# Interface chemistry of a minibinder against dihydroneopterin aldolase

A surface that mixes charged, polar and hydrophobic side chains poses a problem of compensation: a binder must cover nonpolar atoms while replacing the water it strips from polar ones. The site considered here, on dihydroneopterin aldolase from unclassified Oceanicaulis, spreads such a mixture across strands, helices and loops. All structures and outcomes below come from computational prediction and assessment of the interface, not from measurement.

Target sequence: MPKIEIELAGVHQMVSLGVYDEERARKQQVRMDITIVLRELPREDDISATANYDDVAAAAREVATSKHFDLIERMAIEVAERLKTLKHVDSVRVRIRKIPSVLECDELYASVEM

Starting binder sequence: SRRRRLRALEYEERTAEASERAFWRKLNEARADPSARRRTIDHYEAMLDGLADLLDWLRRQKAKVRS

Backbone model:
């Protein structure tokens, strides 16, 4: 069966995130990768037939900045929950990426699908 | 270790500086574009404010490690 996936790659946001005191002392930059599967194929060539990309990004940013999150996993879950409520959205995948403070790796990720 | 801490701070600083340059370009382009949305400009400004604060914090931490 045909389906449409839309991905917003690298939605940037400054957020309050992490369990350590240093992380509460400053905001960190995250990048969100968001995949939306549309409930049905758009029947018209019009923005009302799809998930509006500006609204998707704005909703994700609103949730990510709504409060301090201790866990990047909780931020990803709450972003995904909000995006699932948007018109035309069947399923979502949200990945949130940050630079870890103490790990010897380039990025730390959390992903959720719902 | 002190050396590992300094390397991590420098990596985050370089990454934040690259982001700052990129968002300044985006903001300048958006301000020159009559069709740019206020929400887009507000977002770029908020990113730059956050990046400036982050860079100040990182530089203070680097100074602490070096002293």
């Amino acid at each position: 069966m045909p389906k449409i996936e839309i991905e917003l790659a690298g939605v940037h946001q400054m957020v309050s995130l992490g369990v350590y005191d240093e992380e509460r002392a400053r905001k960190q930059q995250v990048r969100m990768d968001i995949t939306i599967v549309l409930r049905e194929l758009p029947r018209e060539d019009d923005i009302s037939a799809t998930a509006n990309y500006d609204d998707v990004a704005a909703a994700a940013r609103e949730v990510a900045t709504s409060k301090h999150f201790d866990l990047i996993e909780r931020m990803a879950i709450e972003v995904a929950e909000r995006l699932k409520t948007l018109k035309h959205v069947d399923s979502v995948r949200v990945r949130i990426r940050k630079i870890p403070s103490v790990l010897e790796c380039d990025e730390l990720y959390a992903s959720v699908e719902m | 270790s002190r050396r590992r801490r300094l390397r991590a701070l420098e990596y985050e600083e370089r990454t934040a500086e690259a982001s700052e340059r990129a968002f300044w370009r985006k903001l300048n382009e958006a301000r020159a574009d009559p069709s740019a949305r206020r929400r887009t400009i507000d977002h770029y400004e908020a990113m730059l404010d956050g990046l400036a604060d982050l860079l100040d914090w990182l530089r203070r931490q680097k100074a602490k490690v070096r002293s």

The binder has 67 residues. Its first helix runs past target Glu104, Ile99, Gln29 and His12, and its second past target Asp55, Arg61, Met14 and Arg26. Every change is made in the binder, and each variant is built from and compared with the best design so far, called the reference.

## Contacts around target Ile99 and Met14

Thr15Asp versus the starting design gives the predicted advantage to the variant. Like threonine, the aspartate rests against target Ile99, but it adds a salt bridge to target Arg31, which also gains a hydrogen bond from binder Ser19. Engaging this arginine appears to outweigh the losses, which include salt bridges from binder Arg5 and Glu12 to target Glu22 and Arg26, respectively. The variant becomes the reference.

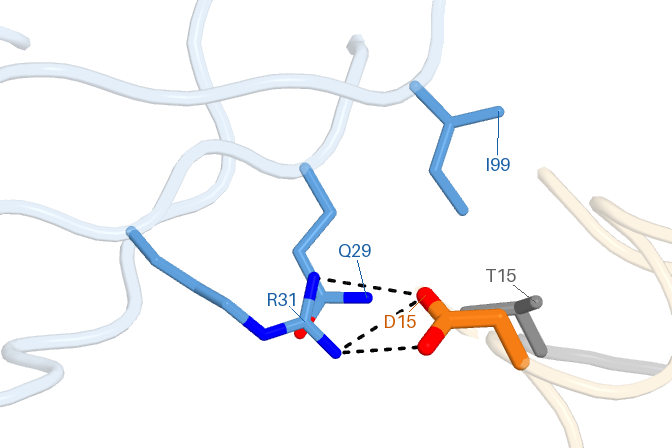
Thr15Asp with target Gln29, Arg31 and Ile99, showing the old side chain in gray, the new one in orange and target residues in blue. Each close-up shows one of several predicted models, with close polar atoms joined by dashes; the text goes by what most predictions agree on, which may be fewer bonds.

With Tyr11Pro and Leu54Ile installed, the design is predicted to be an inferior binder. Isoleucine preserves the contact with target Met14, whereas proline only grazes target Ile99, against which the tyrosine packs. Proline also tends to distort helices, making it the likelier cause, although the pair does not separate the effects. Neither change is kept.

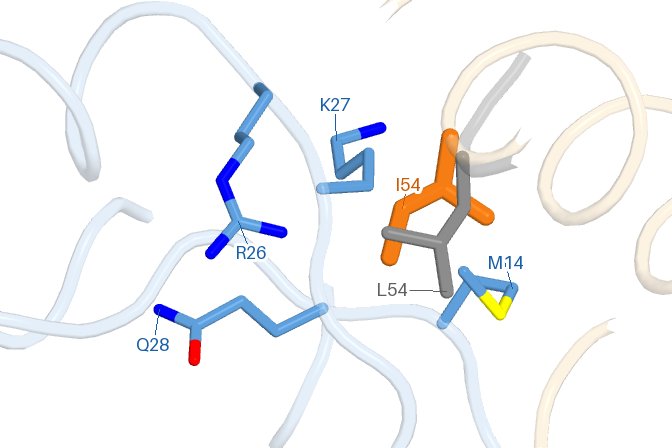
Leu54Ile with target Met14, Arg26, Lys27 and Gln28.

When Leu54Gln is tried, modelled binding drops. Glutamine still lies against target Met14, and binder Glu12 even regains its salt bridge to target Arg26. A polar amide is probably a poorer partner than leucine for the hydrophobic methionine, and Leu54 stays.

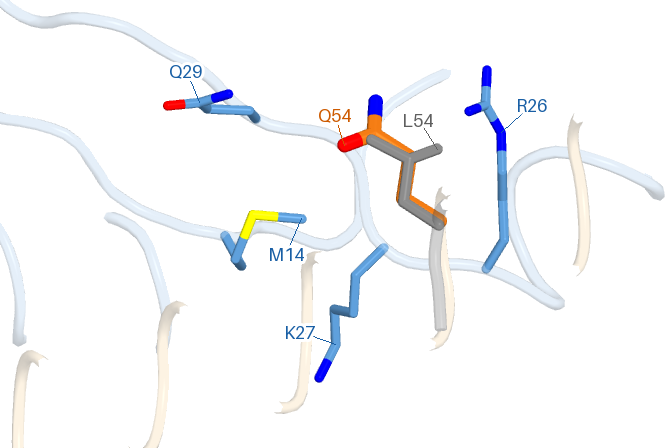
Leu54Gln with target Met14, Arg26, Lys27 and Gln29.

## The ends of the first helix

Arg4Gln with Arg7Val, set against the reference, is a predicted tie. Binder position 4 exchanges packing and a salt bridge with target Glu104 for a hydrogen bond, while position 7 has no persistent contact as either residue. The ion pair may be worth little, as is common where water competes for the charges. The reference is unchanged.

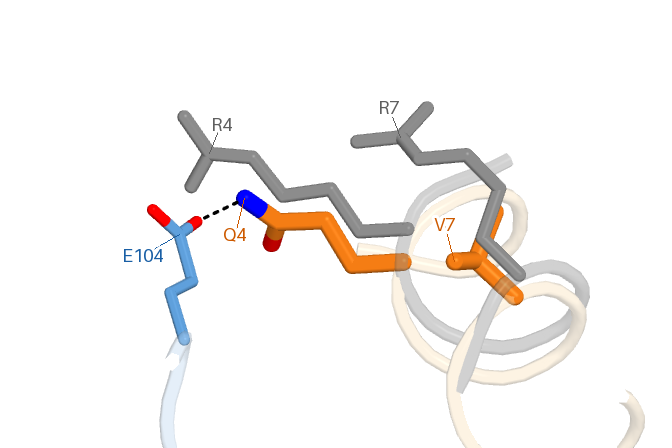
Arg4Gln and Arg7Val with target Glu104.

Carrying Lys26Leu, the design is expected to be an equivalent binder. Neither lysine nor leucine holds a contact with the target, so the added hydrophobic surface presumably has nothing to cover. The change is not retained.

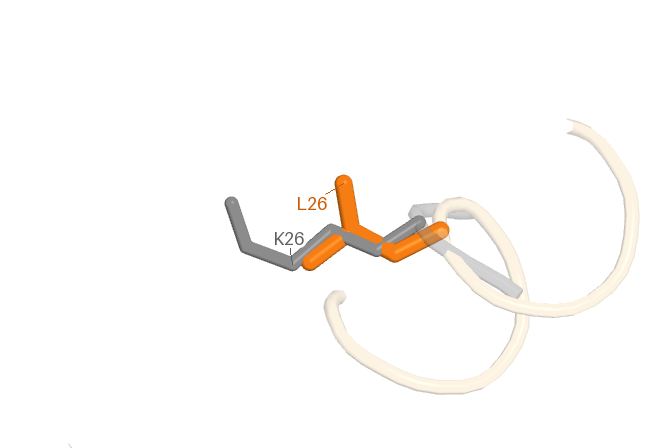
Lys26Leu, with no target residue near enough to be drawn.

## The target's strands and the helix bearing Arg61

On introducing His43Tyr and Leu48Val, computed binding rises. Histidine packs against target Arg61 and hydrogen-bonds to it; tyrosine keeps the packing but bonds instead to the backbone of target His12. Its longer reach may allow it to link a helix and a strand of the target. Binder position 48 stays out of contact, so tyrosine is the more plausible contributor, though it is not tested alone. Both changes enter the reference.

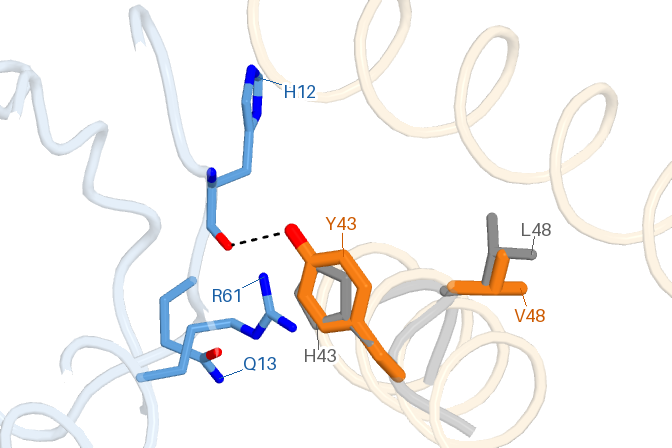
His43Tyr and Leu48Val with target His12, Gln13 and Arg61.

Ser19Gly versus the reference gives a large predicted advantage to the reference. Serine hydrogen-bonds to target Gln29 and Arg31, and glycine engages neither. The missing hydroxyl probably explains much of the loss, perhaps compounded by glycine's low helix propensity.

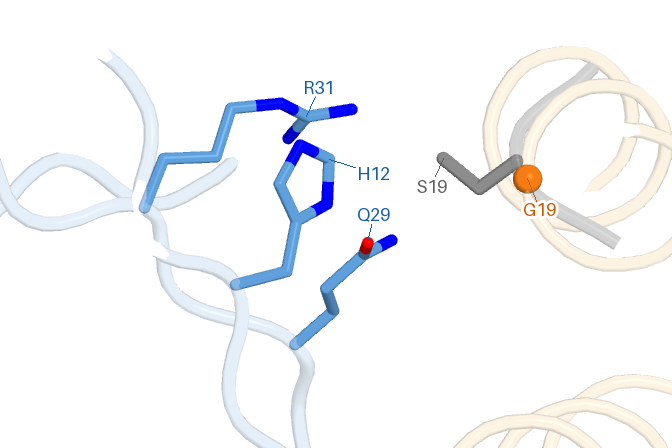
Ser19Gly with target His12, Gln29 and Arg31.

With Met47Phe and Trp57Glu in place, the model yields a far inferior binder. Phenylalanine keeps methionine's contacts with target His12, Gln13 and Met14 and adds Gln29. Glutamate forms a salt bridge to target Arg26 but gives up tryptophan's packing against target Glu22. A rigid ring may fit the strands less well than flexible methionine, or the broad indole may be hard to replace. The pair is discarded with the cause unresolved.

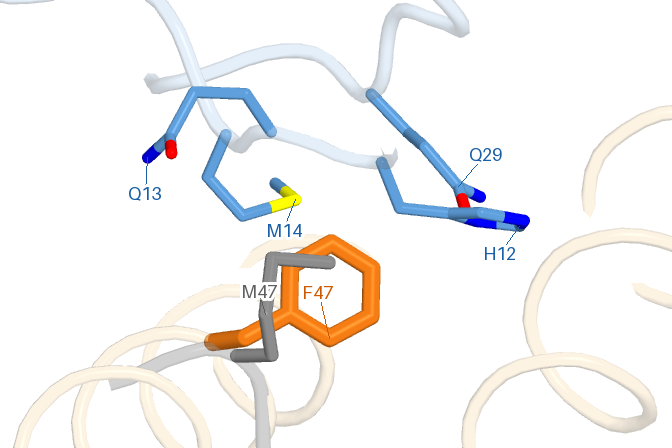
Met47Phe with target His12, Gln13, Met14 and Gln29.

When Arg39Tyr and Gly50Trp are tried, predicted binding falls sharply. Binder position 39 loses its salt bridge to target Asp55, and the tyrosine only brushes target Ala58 and Arg61. Tryptophan lies against target Met14 and Lys27, where glycine scarcely reaches the methionine. Lost charge pairing, crowding by the indole or both could be responsible, and neither change is kept.

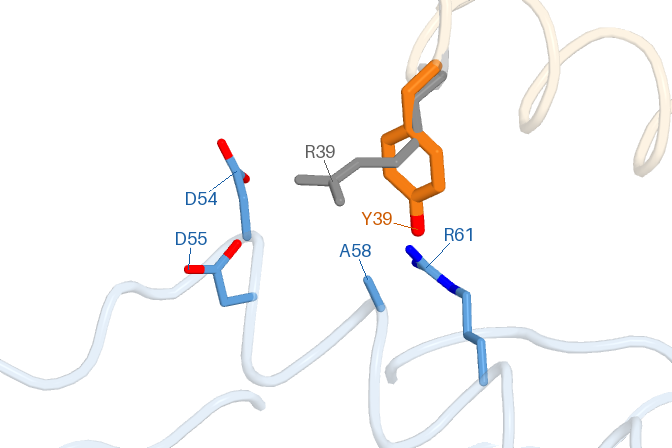
Arg39Tyr with target Asp54, Asp55, Ala58 and Arg61.

Between Ala16Leu and the reference, the prediction strongly favors the reference. Both side chains make only marginal contact with target Gln29, but their surroundings differ. In the variant, binder Asp15 leaves target Arg31 for Arg97, and binder Tyr11 picks up target Glu107. The larger residue seems to shift how the helix sits, at the expense of the pairing with target Arg31.

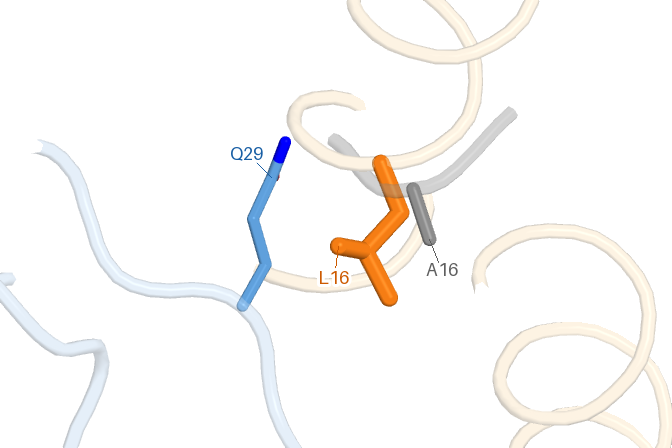
Ala16Leu with target Gln29.

## The target's Ile99 loop and Met14 patch

With Arg4Ala installed, the design is computed to be an equivalent binder. Alanine gives up both the packing and the salt bridge with target Glu104. Together with the earlier glutamine variant, this suggests that the interaction is dispensable. The reference keeps Arg4.

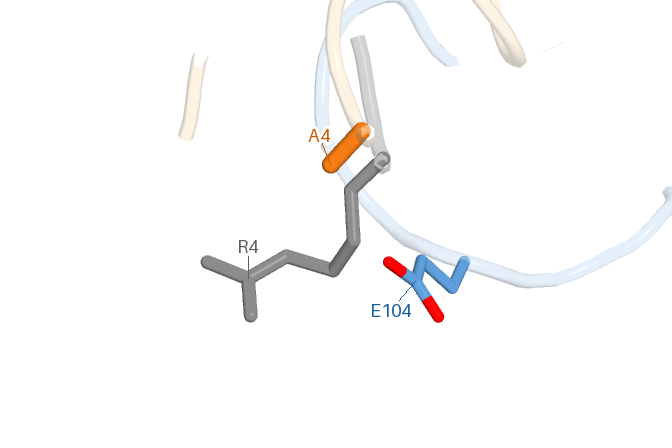
Arg4Ala with target Glu104.

On introducing Leu55Ile and Gln61Ala, modelled binding rises. Neither binder position has a lasting target contact before or after. Far along the interface, however, binder Arg4 and Ala8 now pack against target Val102, and Ala8 also meets target Leu103. An adjustment between the binder's helices might bring this about, but the contacts reveal neither the mechanism nor which change matters. Both are carried forward.

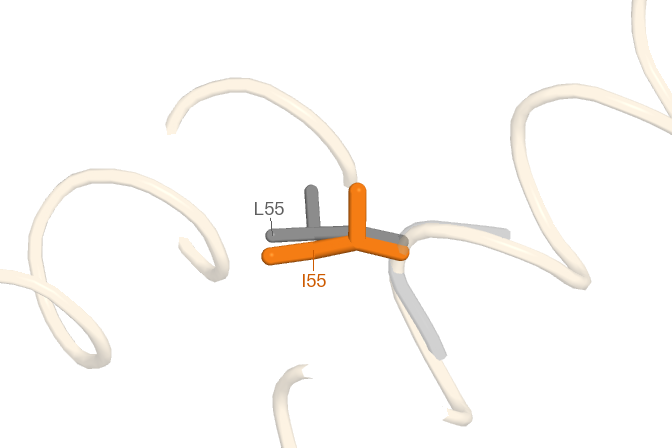
Leu55Ile, with no target residue near enough to be drawn.

Tyr11Arg versus the reference leaves a large predicted advantage with the reference. Tyrosine sits against target Ile99 and Leu103, whereas arginine only skims these and neighboring loop residues. Binder Arg4 and Ala8 also lose target Val102, and binder Asp15 loses its hydrogen bond to target Gln29. A flexible, charged side chain appears ill suited to this hydrophobic patch.

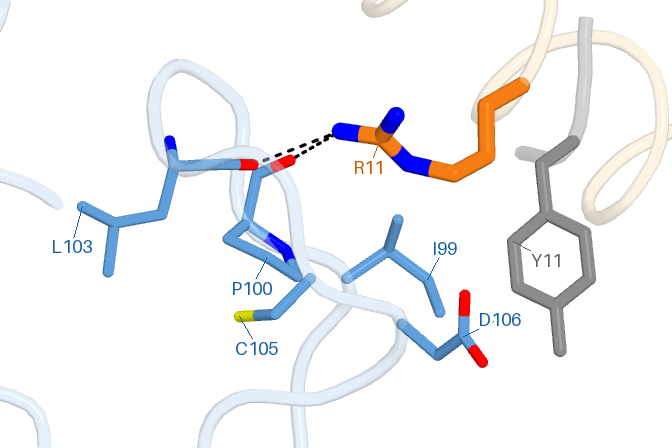
Tyr11Arg with target Ile99, Pro100, Leu103, Cys105 and Asp106.

Carrying Tyr11Trp and Tyr43Asp, the design is expected to be a far inferior binder. Tryptophan retains target Ile99 but not Leu103, and the packing of binder Arg4 and Ala8 against the loop disappears. Aspartate gains a salt bridge to target Arg61 while forfeiting the backbone hydrogen bond to target His12. Either change could account for the decline, and both are dropped.

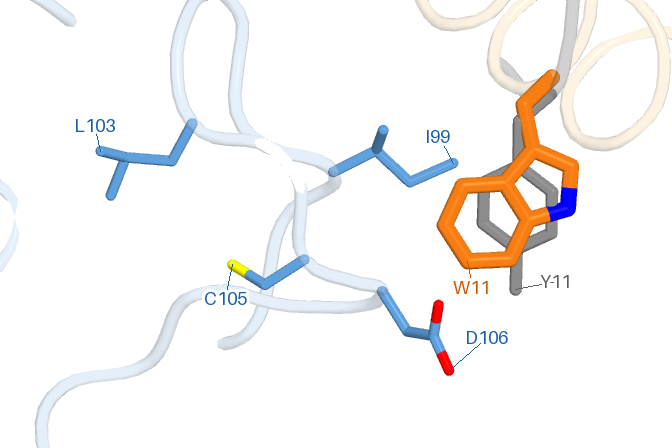
Tyr11Trp with target Ile99, Leu103, Cys105 and Asp106.

When Leu54Gln is tried on the current reference, computed binding drops. Contact with target Met14 persists, but the packing against target Val102 and the bond from binder Asp15 to target Gln29 are lost. The same outcome in two backgrounds supports a preference for a nonpolar residue here, and leucine is retained.

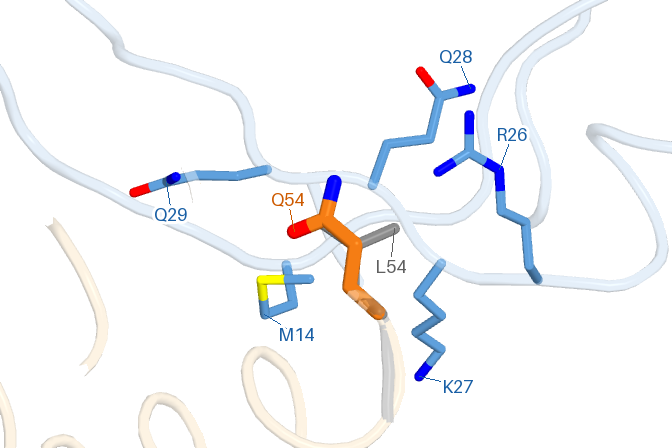
Leu54Gln with target Met14, Arg26, Lys27, Gln28 and Gln29.

Tyr11Arg with Arg38Gln, set against the reference, gives the reference a wide predicted advantage. Arginine hydrogen-bonds to the backbone of target Cys105, and binder Arg7 pairs with target Glu104, but tyrosine's packing against target Ile99 and Leu103 is gone. Binder position 38 makes no regular contact in either form. Because Tyr11Arg alone is also very costly, the likely reading is that these polar contacts cannot replace the hydrophobic ones.

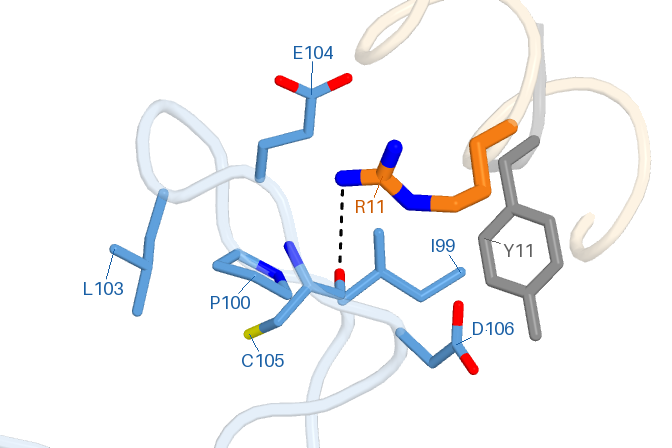
Tyr11Arg with target Ile99, Pro100, Leu103, Glu104, Cys105 and Asp106.

With Leu54Glu installed, the design is predicted to be an inferior binder. Glutamate stays against target Met14 and adds a salt bridge to target Arg26, while binder Arg4 and Ala8 lose their packing on the loop. As with glutamine, the cost of placing a polar group beside methionine may exceed any gain. The change is not kept.

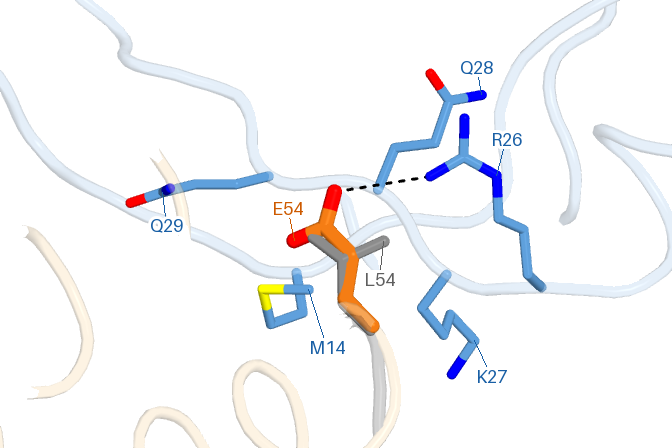
Leu54Glu with target Met14, Arg26, Lys27, Gln28 and Gln29.

## The interface as a whole

The best design overall carries Thr15Asp, His43Tyr, Leu48Val, Leu55Ile and Gln61Ala. It is predicted to bind far better than the starting design, and its interface is modelled with confidence.

Final binder sequence: SRRRRLRALEYEERDAEASERAFWRKLNEARADPSARRRTIDYYEAMVDGLADLIDWLRRAKAKVRS

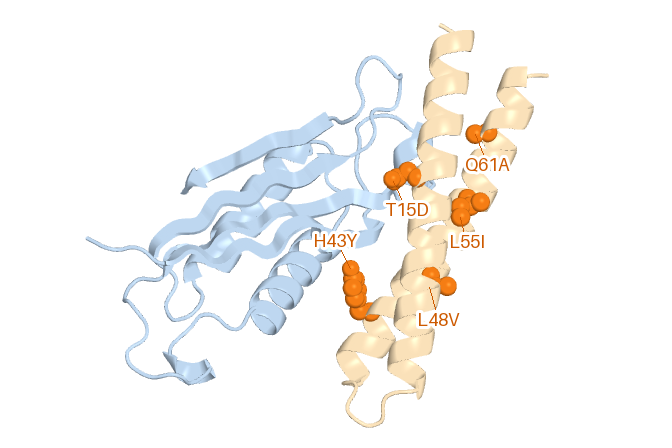
The whole final complex, with the target in pale blue, the binder in pale orange and the side chains that differ from the start as orange spheres.

On the binder's first helix, the predictions favor Tyr11 against target Ile99 and Leu103, with Ala8 beside target Val102 and Leu103. Further along, they favor short polar side chains, binder Asp15 and Ser19, facing target Gln29 and Arg31, and a small residue at binder position 16.

On the second helix, they favor nonpolar Leu54 against target Met14. Paired changes give less direct support for binder Tyr43 between target His12 and Arg61, Arg39 opposite target Asp55, flexible Met47 and small Gly50 near target Met14, and aromatic Trp57 over target Glu22 and Arg26. Binder Ile55 and Ala61 are favored together, apparently through an indirect effect, whereas binder positions 4, 7 and 26 tolerate the changes tried.

The predictions argue against arginine at binder position 11, added bulk at 16, loss of the hydroxyl at 19 and polar residues at 54. They favor a new salt bridge where the surrounding packing survives, as with binder Asp15, but not in the variants that gain one while giving up hydrophobic contact or a backbone hydrogen bond.